# Designing a nanobody against a Cro/C1-type helix-turn-helix protein

The target is a Cro/C1-type helix-turn-helix domain protein from unclassified Caudoviricetes.

Target sequence: MKSNKMNIPVSINVCCAKHGKSKKEFAEFLGIKSQTLSNWLGGRTKPNIFQLEMMAAFFEMTIDEFIKIGA

Starting nanobody, numbered sequentially along the chain: EVQLVESGGGLVEAGGSLRLSCVASGLTFSIQLMAWFRQVPGQEREFVSHIKIDGGKTYYADSVKGRFTISRDNAKNAMYLQMNELKPDDTAVYYCAAFAIWDDSSGVRNPRLFWGQGTQVTVSS

Predicted starting complex, target first:
């Protein structure tokens, strides 16, 4: 049975593109610094579960749907 | 907006308990998520716990799981954090946070994260 592996940078990139949002707009909406978002996209740090829920809500989907985009 | 006011912080001996409260006002029906964070000077804010407004699902940081309980009272627009078995490492300023999404007069959705002022929790050994 194939396991689901999350890839948050891909989920963010795909969803931002689909919704016409720049990375700057995304960071502003989440209330995070641009450097924090850059660190997530580069894989240096990971968002916490609360931040994942905010991302999912921002993109109008469930956290499971959001994670699956990058899998 | 949304305004958040925390209360319930203070000094307590290790092993003791405190209950934090956060009261929300303003466009409270726009709130999607509420959370507690904490911060030690010189460090970034650390996630503690959150609750989804729709359905009430809760989540906890591993460091507090089993000792802290988040809850909500919709009638009072209030969120609580019951903190038991407190340790000196729990010493921090605790912040209430709310993530809200509302429509402006032009119908554009506006997501935003709001923060309270913080309440100090100090656990002595």
């Amino acid at each position: 049975m194939k396991s689901n592996k999350m890839n948050i940078p891909v989920s963010i990139n795909v969803c931002c593109a689909k919704h016409g949002k720049s990375k700057k707009e995304f960071a502003e909406f989440l209330g995070i610094k641009s450097q924090t978002l850059s660190n997530w996209l580069g894989g240096r740090t990971k968002p916490n579960i609360f931040q994942l829920e905010m991302m999912a809500a921002f993109f109008e989907m469930t956290i499971d749907e959001f994670i699956k985009i990058g899998a | 907006e949304v305004q958040l006011v925390e209360s319930g912080g203070g000094l307590v001996e290790a092993g003791g308990s405190l209950r934090l409260s956060c009261v929300a006002s303003g466009l409270t029906f726009s709130i999607q998520l509420m959370a507690w964070f904490r911060q030690v000077p010189g460090q970034e804010r650390e996630f503690v716990s959150h609750i989804k407004i729709d359905g009430g699902k809760t989540y906890y940081a591993d460091s507090v799981k089993g000792r802290f309980t988040i809850s909500r009272d919709n009638a009072k627009n209030a969120m609580y954090l019951q903190m038991n078995e407190l340790k000196p490492d729990d010493t921090a300023v605790y912040y209430c946070a709310a993530f809200a999404i509302w429509d402006d007069s032009s119908g554009v959705r506006n997501p935003r994260l709001f923060w309270g002022q913080g309440t100090q929790v100090t656990v002595s050994s």

All the structures and binding effects described here are inferred by computation, and none has been observed in an experiment.

## CDR2 and CDR3 around the target's Ile49 and Glu53

The first design puts methionine in place of the nanobody's Tyr59, which is predicted to impair binding. This CDR2 tyrosine rests against the target's Ile49, and without it the complex cannot be modelled reliably. Methionine is also hydrophobic, so a flat group may matter here more than greasiness. The starting sequence remains the template, the best design so far, on which the next is built.

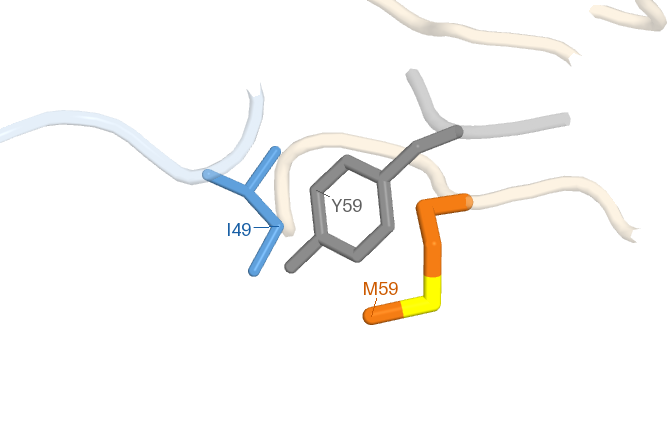
Methionine in place of Tyr59 near the target's Ile49, with the old side chain gray, the new one orange and target residues blue. Throughout, dashed lines are the polar contacts of just the one model drawn; the discussion ignores those that don't recur across predictions.

Next come glutamate in place of Lys52, phenylalanine in place of Pro111 and valine in place of Leu113. The modelled interaction gets weaker, and no dependable pose emerges. In the template, Lys52 forms a salt bridge with the target's Glu53, so glutamate would set like charges together. In CDR3, Pro111 meets the target's Phe29 and Phe58, and Leu113 its Phe50 and Met54. Any of the three replacements could be responsible, and none is kept.

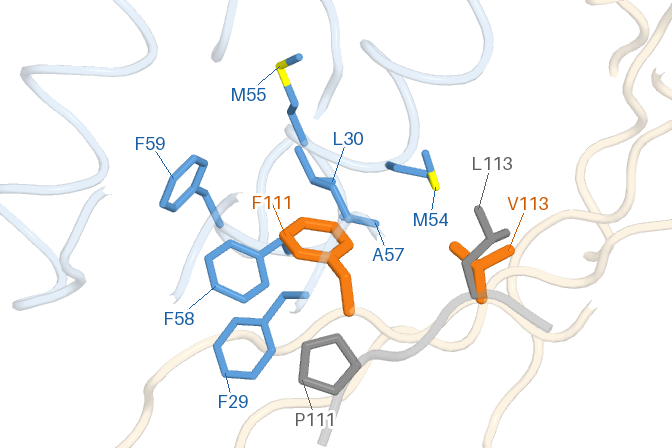
Phenylalanine in place of Pro111 and valine in place of Leu113, overlaid on the template's pose near the target's Phe29, Met54 and Phe58.

A design with tyrosine in place of His50, arginine in place of Tyr59 and lysine in place of Ile101 is predicted to improve binding. Tyr50 keeps the histidine's contacts with the target's Ile49 and Phe50 and adds a hydrogen bond to Glu53, while Arg59 still lies against Ile49. Lys101 trades the isoleucine's contact with the target's Ala57 for a salt bridge to Glu60, which the nanobody's Arg109 gives up. The nanobody's Lys57 also pairs with Glu53, and its Phe99 gains contact with the target's Leu30 and Ala57. Better pairing with the glutamates is a plausible explanation, though no replacement is tested alone. This becomes the template.

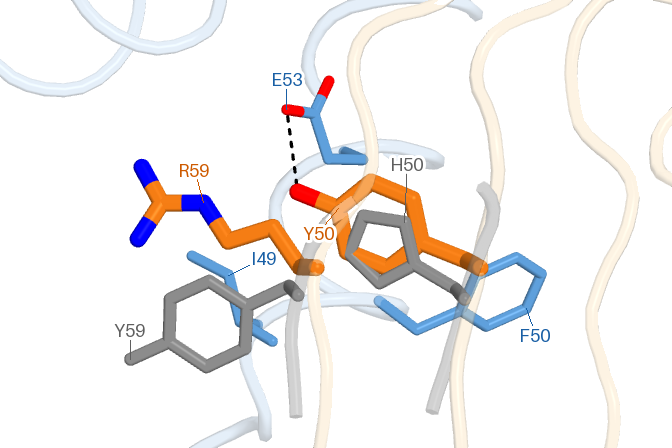
Tyrosine in place of His50 and arginine in place of Tyr59, beside the target's Ile49, Phe50 and Glu53.

## The hydrophobic surface from the target's Phe29 to Phe58

Tyrosine in place of Arg112, in CDR3, is strongly disfavored by the calculation. The arginine lies against the target's Phe29, apparently a reasonable neighbor for another ring, yet the variant has no trustworthy pose. That contact does not explain the result, and Arg112 stays.

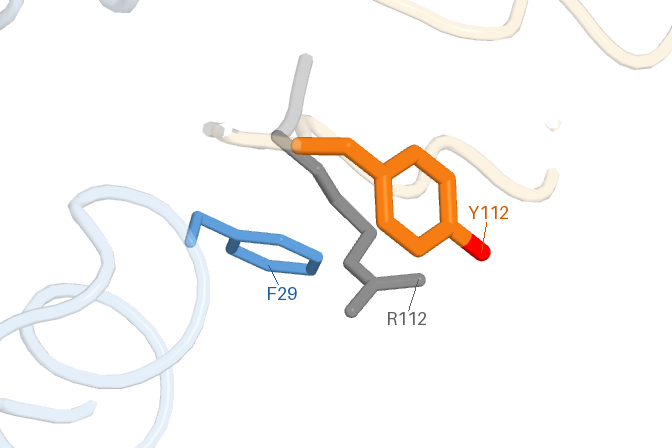
Tyrosine in place of Arg112, overlaid on the template's pose beside the target's Phe29.

Combining phenylalanine in place of Tyr50, valine in place of Phe99 and threonine in place of Leu113 is predicted to diminish binding sharply. Phenylalanine lacks the hydroxyl that bonds to the target's Glu53. Valine is much smaller than the ring spanning the target's Leu30, Met54, Ala57 and Phe58, and threonine is shorter and more polar than the leucine touching its Leu30, Gly31, Phe50 and Met54. With no reliable model, these costs cannot be separated. The template stands.

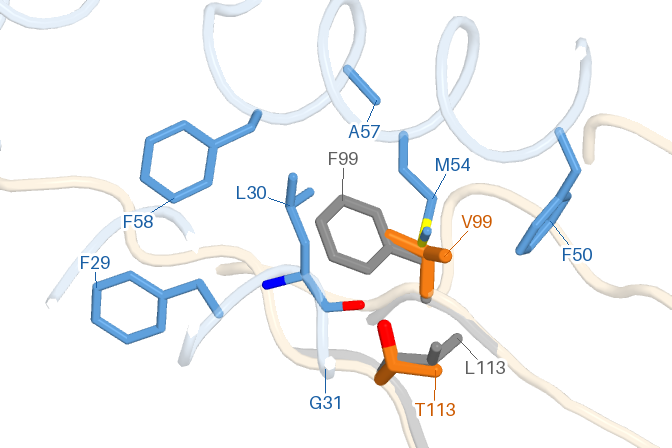
Threonine in place of Leu113 and valine in place of Phe99, overlaid on the template's pose near the target's Leu30, Phe50, Met54 and Phe58.

With isoleucine in place of Leu33, arginine in place of Tyr50 and tryptophan in place of Phe99, the modelled interaction gets much weaker. Leu33, in CDR1, sits against the target's Phe50, Glu53 and Met54. Isoleucine branches closer to the backbone, tryptophan needs more room than phenylalanine, and arginine, though able to pair with Glu53, would bring charge beside hydrophobic residues. These are only possibilities, since the binding mode is left uncertain. The design is dropped.

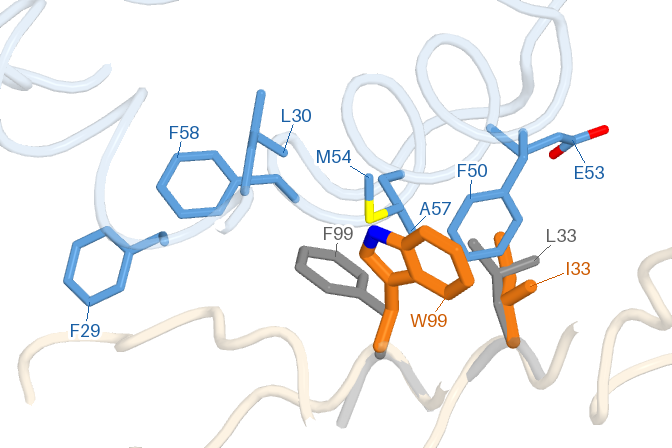
Tryptophan in place of Phe99 and isoleucine in place of Leu33, overlaid on the template's pose near the target's Phe50, Glu53, Met54 and Phe58.

Isoleucine in place of Phe99, on its own, is predicted to be very harmful. The ring's contacts with the target's Leu30, Met54, Ala57 and Phe58 give way to an unreliable pose. Isoleucine is thoroughly hydrophobic, so the site probably depends on phenylalanine's reach and flat shape. Phe99 is retained.

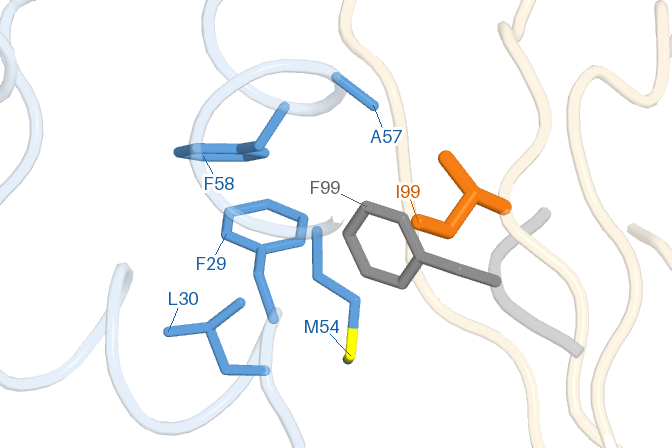
Isoleucine in place of Phe99, among the target's Phe29, Leu30, Met54, Ala57 and Phe58.

The next design carries methionine in place of Leu33, tryptophan in place of Tyr50 and glutamate in place of Leu113. The calculation disfavors it heavily and cannot place it with confidence. All three original residues touch the target's Phe50. Tryptophan is bulkier and lacks the hydroxyl directed at Glu53, while glutamate would put a charge against Phe50 and Met54. Either could be costly, and methionine's share is unknown. Nothing is carried forward.

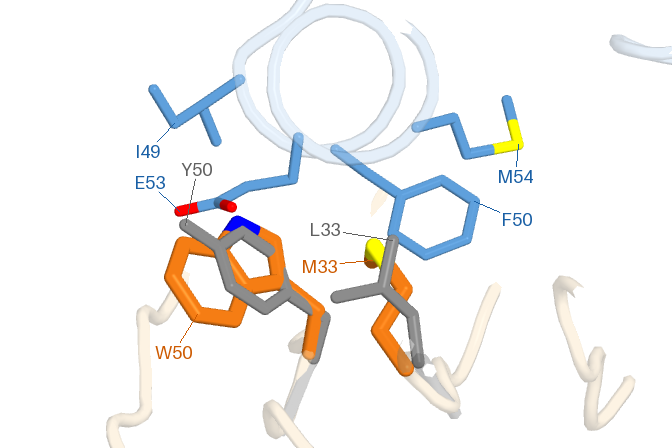
Tryptophan in place of Tyr50 and methionine in place of Leu33, overlaid on the template's pose beside the target's Ile49, Phe50, Glu53 and Met54.

Lysine in place of Leu33, arginine in place of Lys57 and methionine in place of Leu113 are together predicted to impair binding severely. Arginine preserves the charge that pairs with the target's Glu53, and methionine preserves hydrophobic character. Lysine is the more drastic replacement, bringing charge to where Leu33 covers the target's Phe50 and Met54. That makes it a suspect, but no credible pose is available to check. The template is unchanged.

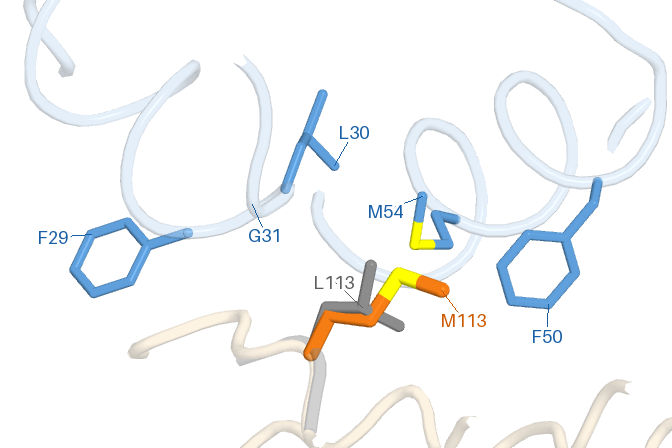
Methionine in place of Leu113, overlaid on the template's pose near the target's Leu30, Gly31, Phe50 and Met54.

## CDR3 beside the target's Phe29, Phe58 and Glu60

Putting tryptophan in place of Gln32 and valine in place of Pro111 makes the modelled interaction far weaker. Gln32, in CDR1, only grazes the target's Ala57, and Pro111 leans on its Phe58. A large ring might crowd the first site and a branched side chain might reshape the loop at the second, but the model is too uncertain to say. Both are discarded.

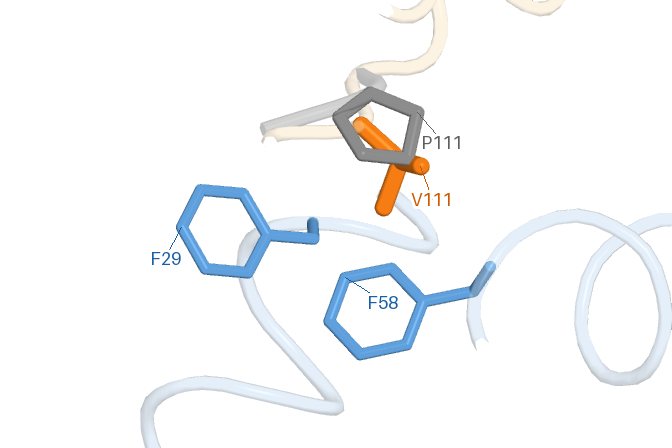
Valine in place of Pro111, overlaid on the template's pose near the target's Phe29 and Phe58.

Glutamine in place of Asn110 is predicted to diminish binding greatly. The asparagine hydrogen-bonds to the target's Lys21 and contacts its Phe29, whereas the variant has no convincing pose. Glutamine carries the same amide one carbon farther out, so the position may have little tolerance for a longer side chain. Asn110 stays in the template.

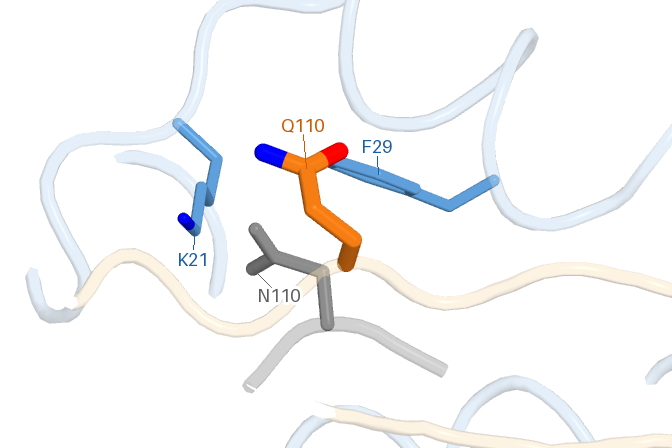
Glutamine in place of Asn110, overlaid on the template's pose beside the target's Lys21 and Phe29.

Tyrosine in place of Arg59, together with glycine in place of Pro111, is predicted to boost binding substantially. The restored tyrosine meets the target's Ile49, as the arginine did. Glycine gives up proline's packing and merely brushes the target's Phe29 and Phe58. Meanwhile Lys101 settles against the target's Ala57 and Phe58, Arg109 gains a backbone hydrogen bond with its Lys21, and Phe99 loses contact with its Leu30 and Ala57. Glycine may let CDR3 reseat itself, and tyrosine may suit Ile49 better, but the credit cannot be divided. Both enter the template.

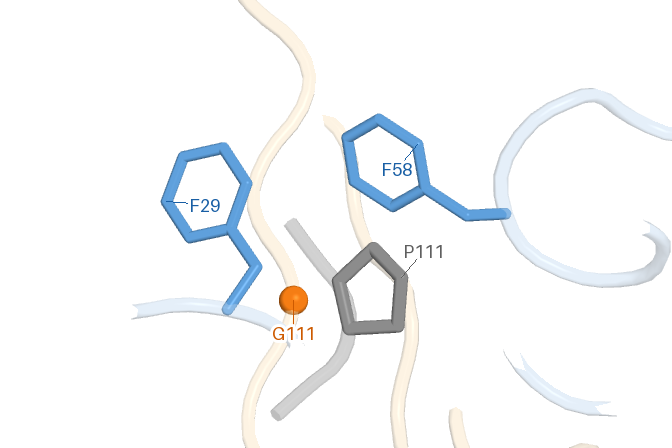
Glycine in place of Pro111, next to the target's Phe29 and Phe58.

Glycine in place of Arg112 is predicted to be highly harmful. Either residue makes only glancing contact with the target's Phe29, and the differences lie elsewhere. The nanobody's Trp102 comes against the target's Phe29 and Phe58, while Lys101 loses its packing and Arg109 its bond to Lys21. Since tyrosine also fares badly here, arginine may help hold the loop in shape. It is kept.

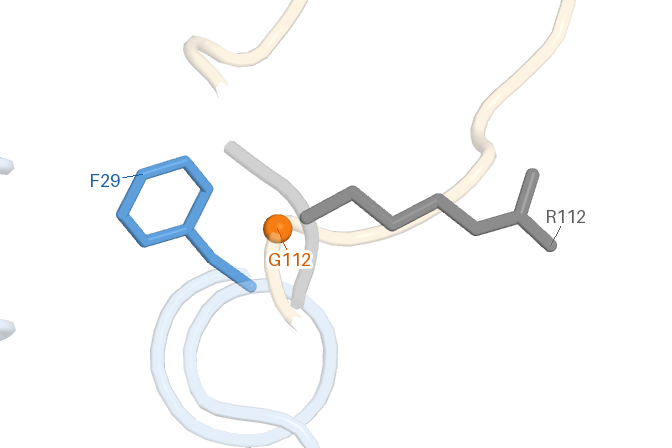
Glycine in place of Arg112, beside the target's Phe29.

The calculation strongly disfavors tyrosine in place of Lys101. The ring touches the target's Phe29 and Ala57, but gives up the lysine's contact with Phe58 and its salt bridge to Glu60. The nanobody's Lys57 also loses its bridge to Glu53, and Arg109 a hydrogen bond to the backbone of the target's Phe58. Aromatic contact appears a poor exchange for positive charge here, so Lys101 remains.

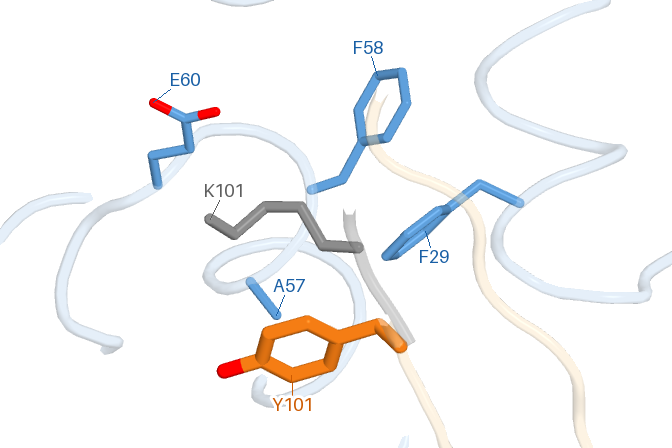
Tyrosine in place of Lys101, near the target's Phe29, Ala57, Phe58 and Glu60.

Valine in place of Asn110 is predicted to be helpful. In the current template the asparagine only skims the target's Phe29 and Phe58, whereas valine sits firmly against Phe29. Arg112 gains a backbone-to-backbone hydrogen bond with Phe29, and Lys101 exchanges packing on the target's Ala57 for a hydrogen bond to its backbone. A compact, nonpolar side chain seems to suit this spot, consistent with the result for the longer, polar glutamine. Val110 joins the template.

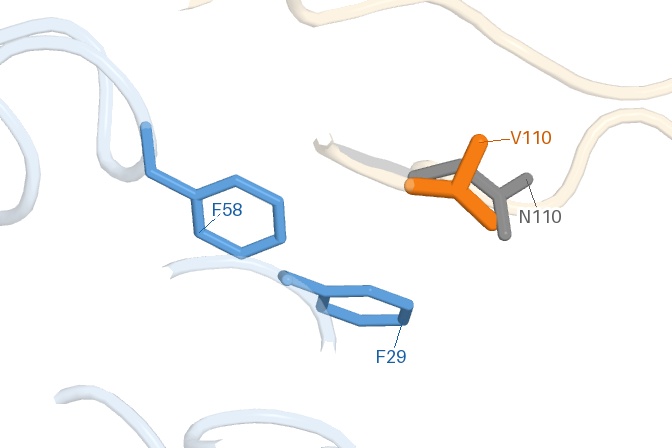
Valine in place of Asn110, beside the target's Phe29 and Phe58.

Isoleucine in place of Phe99, now on this template, is predicted to impair binding greatly. Here the ring touches the target's Met54 and Phe58, and its replacement again leaves no reliable pose. The preference for phenylalanine thus seems to survive the changes in CDR3, and the template keeps it.

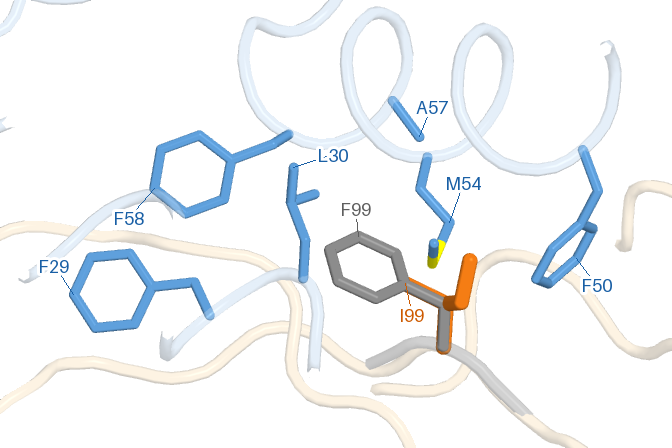
Isoleucine in place of Phe99, overlaid on the template's pose near the target's Phe50, Met54 and Phe58.

## The whole interface

The best design has tyrosine in place of His50, lysine in place of Ile101, valine in place of Asn110 and glycine in place of Pro111, with the original Tyr59 restored. It is predicted to bind far better than the starting nanobody, and its interface is modelled with confidence.

Its sequence is: EVQLVESGGGLVEAGGSLRLSCVASGLTFSIQLMAWFRQVPGQEREFVSYIKIDGGKTYYADSVKGRFTISRDNAKNAMYLQMNELKPDDTAVYYCAAFAKWDDSSGVRVGRLFWGQGTQVTVSS

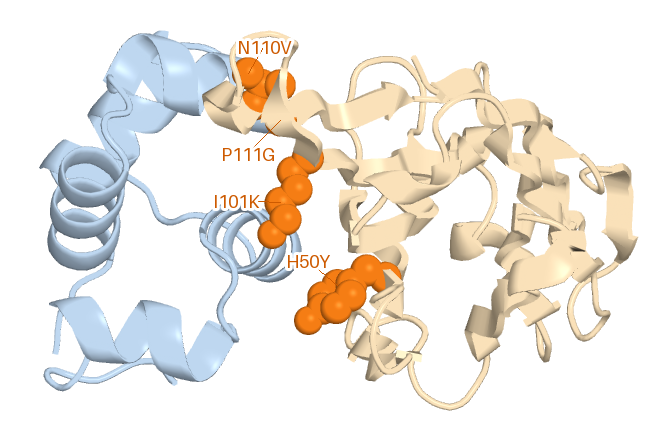
The whole complex, with the target pale blue, the nanobody pale orange and side chains that differ from the start as orange spheres.

The predictions favor a binder that covers the target's hydrophobic helical surface. The nanobody's Leu33, Ala35, Phe37, Phe47, Tyr50 and Leu113 gather around the target's Phe50, with Tyr59 on Ile49 and Phe99 across Met54 and Phe58. The target's glutamates call for polar partners: the Tyr50 hydroxyl and Lys57 for Glu53, and Lys101 and Arg109 for Glu60. Beside the target's Phe29, the preferred CDR3 has a compact valine at 110, glycine at 111 and arginine at 112, although glycine is only tested alongside another replacement.

The calculations argue most directly against putting methionine at the nanobody's position 59, isoleucine at 99, tyrosine at 101, glutamine at 110, or tyrosine or glycine at 112. Replacing Leu33 or Leu113, or reversing the charge of Lys52, is disfavored only in combinations, so those warnings are less certain.